# Mutating a minibinder against a PadR family regulator

The binder covered a surface of a PadR family transcriptional regulator made up of helices, a basic patch, and strands joined by a proline-containing loop. The 76-residue minibinder lay against it mainly through its first helix, where all mutated positions sat unless otherwise stated.

Target sequence: MEPDAVHLVGQLRRGALEPCVLAVIAQQPTYGLDLARTLSELGLLESEGTLYPLLSRLRKRNLVTTAWQESPSGPPRRYYHITPAGKTGLATFTQEWGRFRQAVDLVIGDHA

Starting binder: SEEEKLDVIDAYFQEYYDLLTDFEDAVEEALENGDGGGETVAELRARFEREAAEIFRRAARMYREVALRDALEALQ

This is the structural model for those sequences.
């Protein structure tokens, strides 16, 4: 028997992860490990195996760009910057999410 | 330092997952094209496995070097 609530939350988390990633990057340029820490602390990320392929796909889709920052004592960090296309995608998602959230809350919020 | 070890892991994930997504794209293209030239799926998998092993070996070496340096500094 699968845990239905855990499975459903996982599906929602995966569907919302891309815009959450874009939103964090839009606040300030960041790198993969810092992004992973931020998202994990918020309960939005289960593993690095989910985040890093997403970042690769976002770069290939031109929703973010990258720049290397040299490190005096370790490998360089790849910093991500949101593009105009990424900002447009985030804005579109944010608008639709508001409508979706409101509709869902209207239906299921009466079970408290 | 702990931060340096985490930076090694971050670089490994970036290299590995860039390779994986490139591999996935190449496989998808090969399946769409059939025998249209270029590498077969088997050749793509062999190349991916070889390159992924190289990425891992480099990361493991760097991680061990940082860990050794941290241990030596702790003795001072």
């Amino acid at each position: 028997m699968e845990p239905d609530a855990v499975h459903l939350v996982g599906q929602l988390r995966r569907g919302a992860l891309e815009p959450c990633v874009l939103a964090v990057i839009a606040q300030q340029p960041t790198y993969g490990l810092d992004l992973a820490r931020t998202l994990s602390e918020l309960g939005l990320l289960e593993s690095e195996g989910t985040l890093y392929p997403l970042l690769s796909r976002l770069r290939k889709r031109n929703l973010v760009t990258t720049a290397w920052q040299e490190s005096p004592s370790g490998p360089p960090r790849r910093y991500y910057h949101i593009t105009p296309a990424g900002k447009t995608g985030l804005a579109t998602f944010t608008q639709e999410w508001g409508r979706f959230r409101q509709a869902v809350d209207l239906v299921i919020g009466d079970h408290a | 330092s702990e931060e340096e070890k985490l930076d090694v892991i971050d670089a490994y994930f970036q290299e590995y997952y860039d390779l994986l997504t490139d591999f996935e794209d190449a496989v998808e293209e090969a399946l769409e094209n059939g025998d249209g030239g270029g590498e077969t799926v088997a050749e793509l998998r062999a190349r991916f496995e070889r390159e992924a092993a190289e990425i891992f070996r480099r990361a493991a070496r760097m991680y061990r070097e940082v860990a050794l340096r941290d241990a030596l500094e702790a003795l001072q």

All structures were models, and computation rather than measurement decided whether binding rose, fell or held steady. Each mutant was made from, and compared with, the best design so far, called the incumbent.

## Mutant 1: L6Y, D10I, F13N, D22W

Together, L6Y, D10I, F13N and D22W greatly reduced predicted binding. In the incumbent, binder L6 and F13 rested on target L33 and E48/Y52 respectively, D10 hydrogen-bonded to target Y52 and the L33 backbone, and D22 paired with target K60. The mutant could not be placed reliably, leaving the cause unresolved.

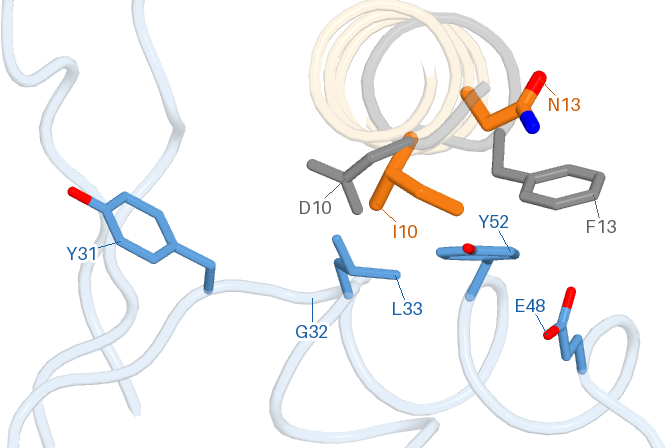
D10I and F13N near target L33, E48 and Y52, with old side chains gray, new ones orange and target residues blue. These views use one predicted model apiece and draw its polar contacts as dashes; the description keeps to bonds found in a majority of the models.

## Mutant 2: L6S

L6S alone sharply reduced predicted binding. Leucine had packed against target L33, which serine scarcely reached. A small polar side chain was probably a poor partner for this hydrophobic residue.

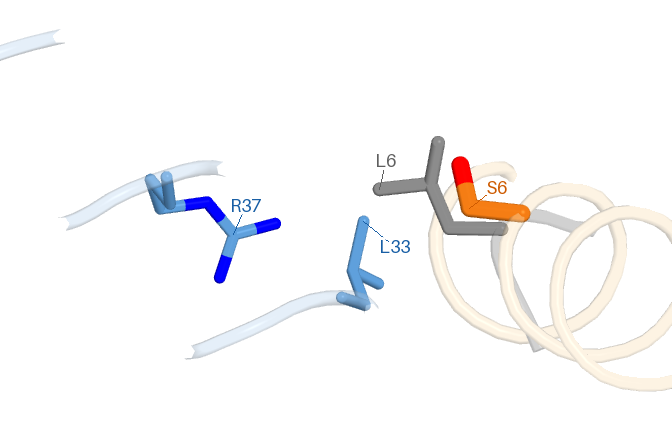
L6S beside target L33 and R37.

## Mutant 3: E4D

E4D improved predicted binding and was carried forward. Glutamate had hydrogen-bonded to target S73, whereas the shorter aspartate only grazed the S73–P75 loop. Binder A11 and Q14 gained contact with target W68, suggesting that the helix had settled more favorably.

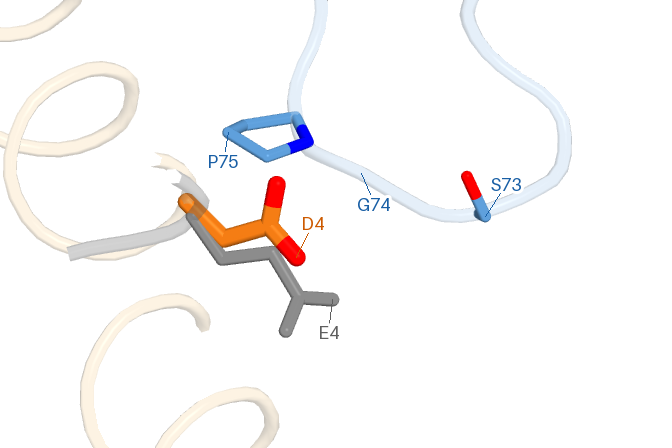
E4D beside target S73, G74 and P75.

## Mutant 4: A11V

With A11V, predicted binding improved, and the mutation joined E4D in the incumbent. Alanine had touched target W68; valine reached both W68 and P76. Its extra methyl groups plausibly filled space between the two rings.

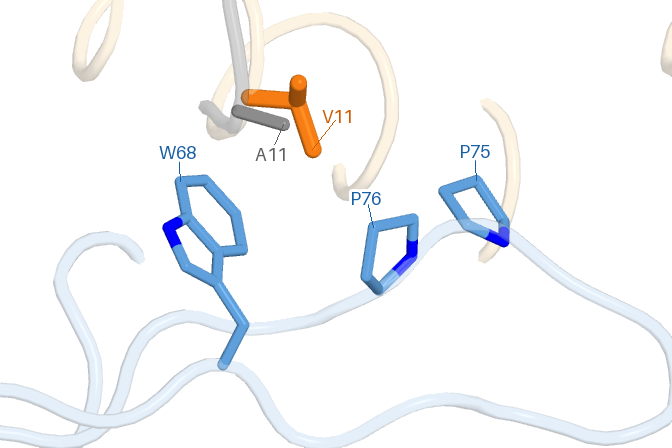
A11V beside target W68, P75 and P76.

## Mutant 5: D4Y, D7L, D18H, T21W

Combining D4Y, D7L, D18H and T21W severely reduced predicted binding. Binder D7 had formed a salt bridge with target R77, and D18 with target R59 and R78, while T21 hydrogen-bonded to target S56 and K60. Lost charge or added bulk may have been responsible, but no dependable complex emerged.

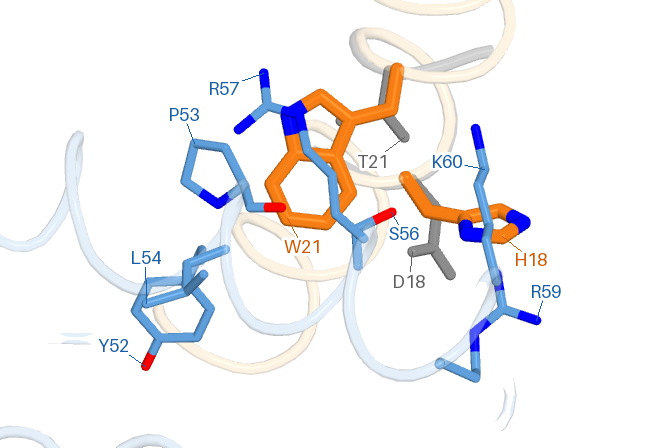
T21W and D18H, overlaid on the incumbent's pose, near target S56, R57, R59 and K60.

## Mutant 6: Q14S

Q14S left predicted binding essentially unchanged and was not kept. Glutamine had contacted target Y52 and W68 and hydrogen-bonded to target R78 and Y80. Serine retained only the W68 contact, so glutamine's larger network apparently brought little net benefit.

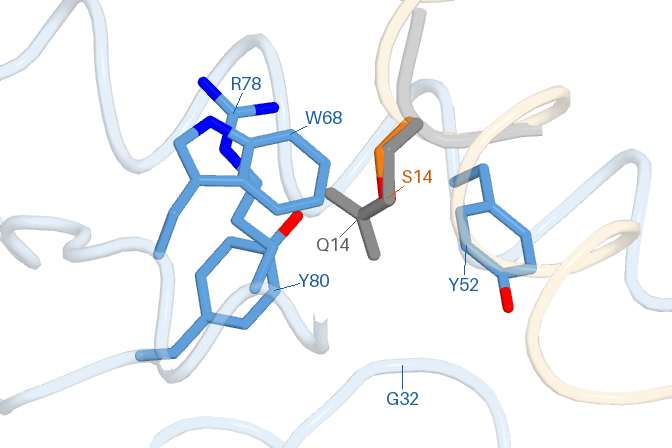
Q14S among target Y52, W68, R78 and Y80.

## Mutant 7: L6F, V11Y, Y17M, T21Y

With L6F, V11Y, Y17M and T21Y, predicted binding was greatly reduced. Y17M removed a ring that had lain against target Y52 and P53, while the other mutations added rings where smaller residues had met target L33, W68 and S56. Crowding was possible, although the mutant's placement was too uncertain to tell.

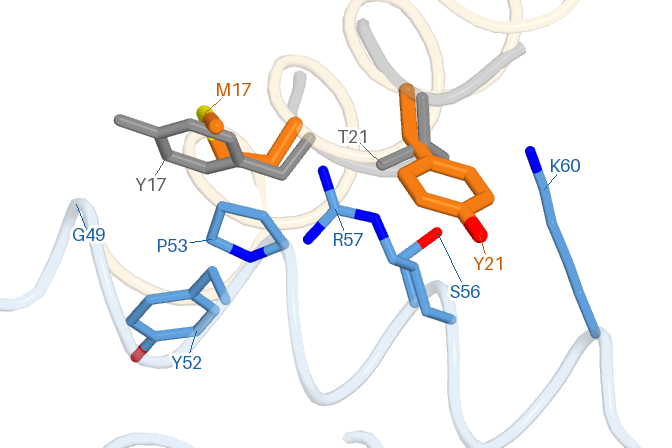
T21Y and Y17M, overlaid on the incumbent's pose, near target Y52, P53, S56 and R57.

## Mutant 8: D4E, D7S, F13V, D22E

D4E, D7S, F13V and D22E sharply reduced predicted binding. Binder E4 still touched target P75, but S7 largely withdrew from target P75 and R77, V13 lost target E48, and E22 no longer paired with target K60. Binder Q14 also lost its hydrogen bond to target R78. These scattered losses may have added up.

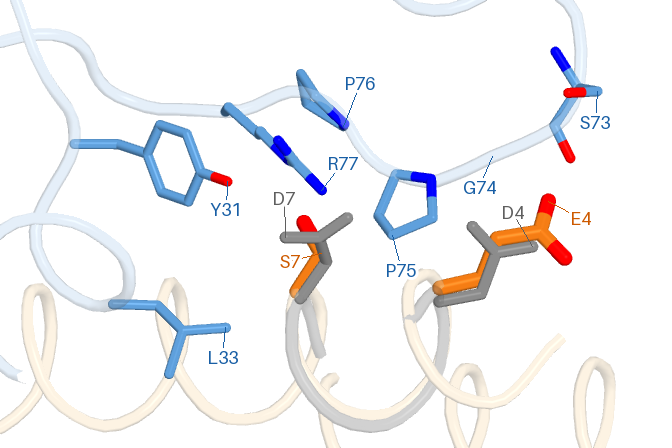
D7S and D4E near target S73, P75, P76 and R77.

## Mutant 9: F13N

After F13N, predicted binding was about the same, and the incumbent stayed. Asparagine kept phenylalanine's contact with target Y52 but not E48. New hydrogen bonds from binder Q14 and Y17 to target R78 and S56 may have offset contacts lost at target L33, P76 and R77.

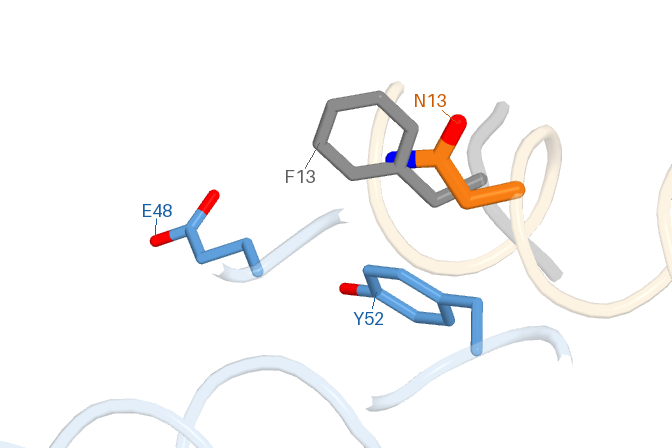
F13N beside target E48 and Y52.

## Mutant 10: F13L

F13L made no appreciable difference to predicted binding and was not adopted. Leucine met target E48 and Y52 as phenylalanine had, suggesting that the aromatic ring was dispensable.

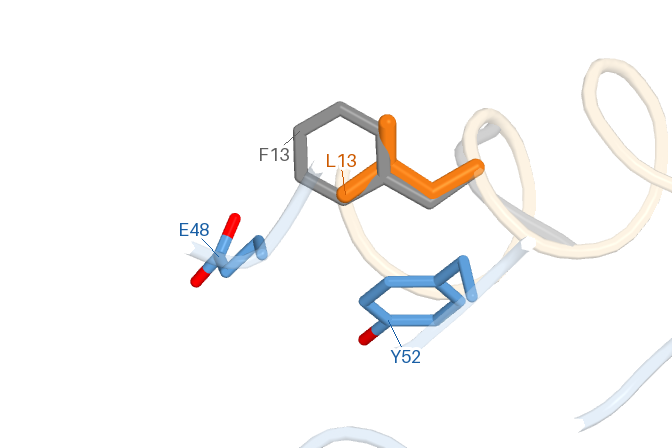
F13L beside target E48 and Y52.

## Mutant 11: D7L, D10W, Q14W, E24Q

The set D7L, D10W, Q14W and E24Q greatly reduced predicted binding. It removed acids that had paired with target R77 and R57, and replaced hydrogen-bonding residues around target Y52 with tryptophans. These may have been too large, but the model gave no trustworthy arrangement to inspect.

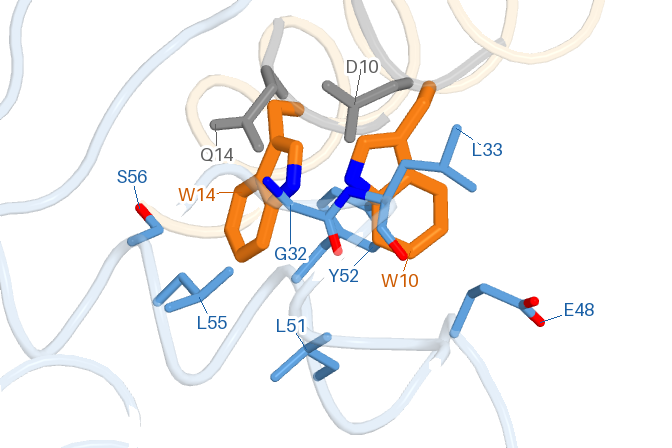
D10W and Q14W, overlaid on the incumbent's pose, near target G32, L33 and Y52.

## Mutant 12: V8M

V8M by itself severely reduced predicted binding. Both side chains rested on target P75, although the mutant lost the salt bridge from binder E3 to target R37 and the contact of binder F13 with target E48. The contacts did not readily explain so large an effect.

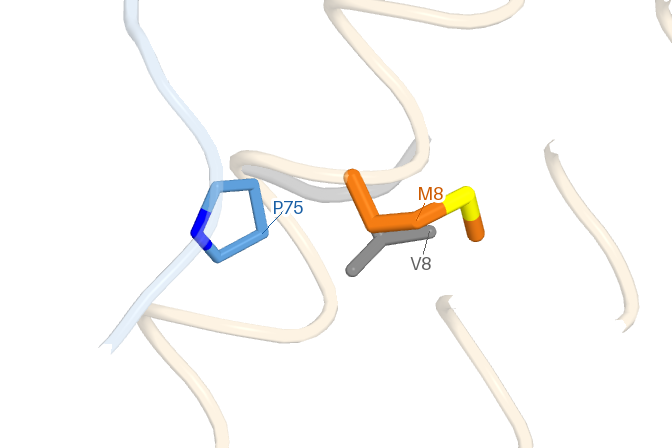
V8M beside target P75.

## Mutant 13: D7V, F13N, Q14N, T21V

D7V, F13N, Q14N and T21V together improved predicted binding, and all entered the incumbent. Binder V7 stayed against target P75 and R77, although salt bridges to R77 from binder positions 3 and 7 disappeared. Binder N13 gained a hydrogen bond to target E48, while N14 kept the one to target Y80 but not R78. Binder V21 traded hydrogen bonds to target S56 and K60 for packing that extended to P53, and M62, on the binder's second helix, reached target P76.

Nonpolar packing may have been worth more than exposed polar bonds, which compete with water, but no single mutation could be credited.

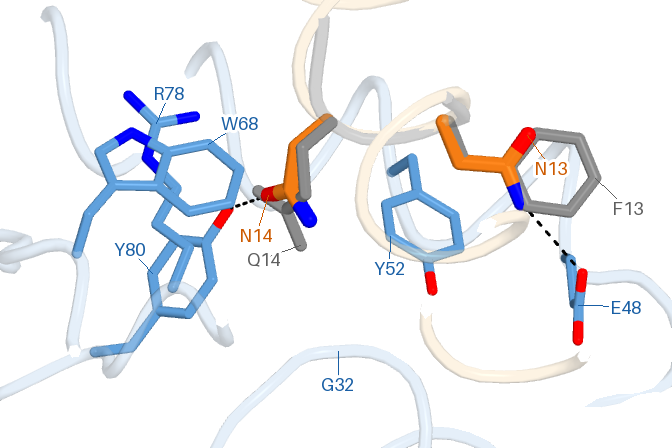
Q14N and F13N among target E48, Y52, W68, R78 and Y80.

## Mutant 14: E3S, N14M, Y17E, V21A

With E3S, N14M, Y17E and V21A, predicted binding was sharply reduced. Binder S3 lost the salt bridge to target R37, M14 lost the hydrogen bond to target Y80, and A21 hardly reached the surface. Binder E17 still met target Y52 and P53, but binder E24 and D25 both parted from target R57. The helix seemed to have loosened along its length.

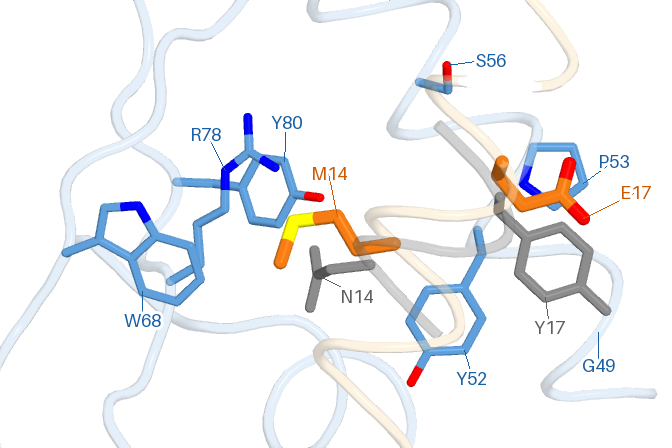
N14M and Y17E near target Y52, P53, R78 and Y80.

## Mutant 15: V7D, D10E, N14Q, V21T

V7D, D10E, N14Q and V21T greatly reduced predicted binding. Binder D7 regained its salt bridge to target R77, and T21 its hydrogen bonds, at the expense of packing against target P53 and R57. Binder E10 and Q14 bonded to the target backbone but no longer to target Y52 and Y80. The restored polar bonds apparently did not make up for these changes.

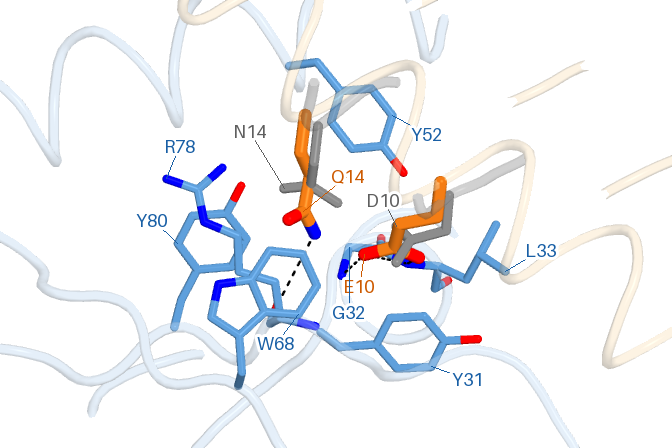
D10E and N14Q near target G32, L33, Y52, R78 and Y80.

## Mutant 16: D4P, V8L, N14D, M62Q

Introducing D4P, V8L, N14D and M62Q severely reduced predicted binding. Binder P4 and second-helix Q62 lost contact with target P75, which L8 kept. Binder D14 still bonded to target Y80 but left W68. Thinner nonpolar cover of the loop may have contributed, as may proline's constraint on the helix.

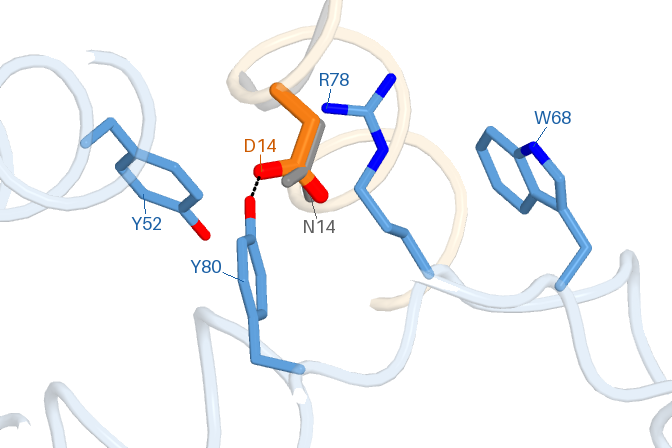
N14D among target Y52, W68, R78 and Y80.

## Mutant 17: V7I, Y17V, D22Q, R69K

After V7I, Y17V, D22Q and R69K, predicted binding was greatly reduced. Binder I7 and V17 kept their predecessors' partners, and second-helix K69 gained a hydrogen bond to the target S73 backbone. However, neutral Q22 lost target K60, and binder V21 lost target P53 and S56, hinting at a poorer fit near the basic patch.

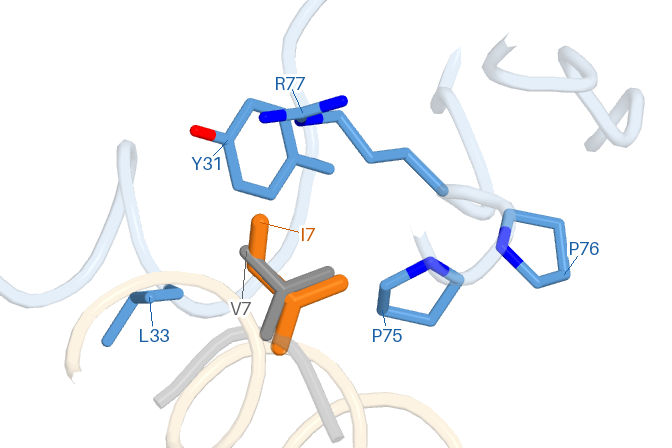
V7I near target P75, P76 and R77.

## The resulting design

Mutant 13 was the overall best, with predicted binding greatly improved over the start. It carried E4D, D7V, A11V, F13N, Q14N and T21V.

Final binder: SEEDKLVVIDVYNNEYYDLLVDFEDAVEEALENGDGGGETVAELRARFEREAAEIFRRAARMYREVALRDALEALQ

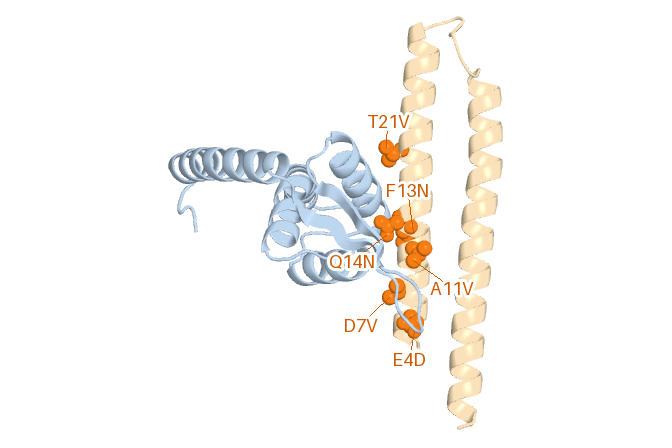
The final complex, with the target pale blue, the binder pale orange and side chains that differ from the start as orange spheres.

## What this target wanted from a binder

The predictions favored compact nonpolar side chains around target W68, P75 and P76, supplied by binder V7, V8 and V11 with support from M62. Single mutations supported valine at binder positions 8 and 11, aspartate over glutamate at 4, and leucine over serine at 6, opposite target L33.

Centrally, the favored design used short polar residues: binder D10 bonded to target L33 and Y52, N13 to target E48, and N14 to target Y80, although positions 13 and 14 tolerated the single replacements tried. Farther along, binder Y17 and V21 covered target P53, while binder D18, D22, E24 and D25 complemented the basic patch of target R57, R59, K60 and R78. Support for these residues, and for D10, V7 and M62, came only from modelled contacts and combined mutations.

The predictions argued against serine at binder position 6, methionine at 8, and combinations that added bulky aromatics to the contact face or removed acids opposite the basic patch.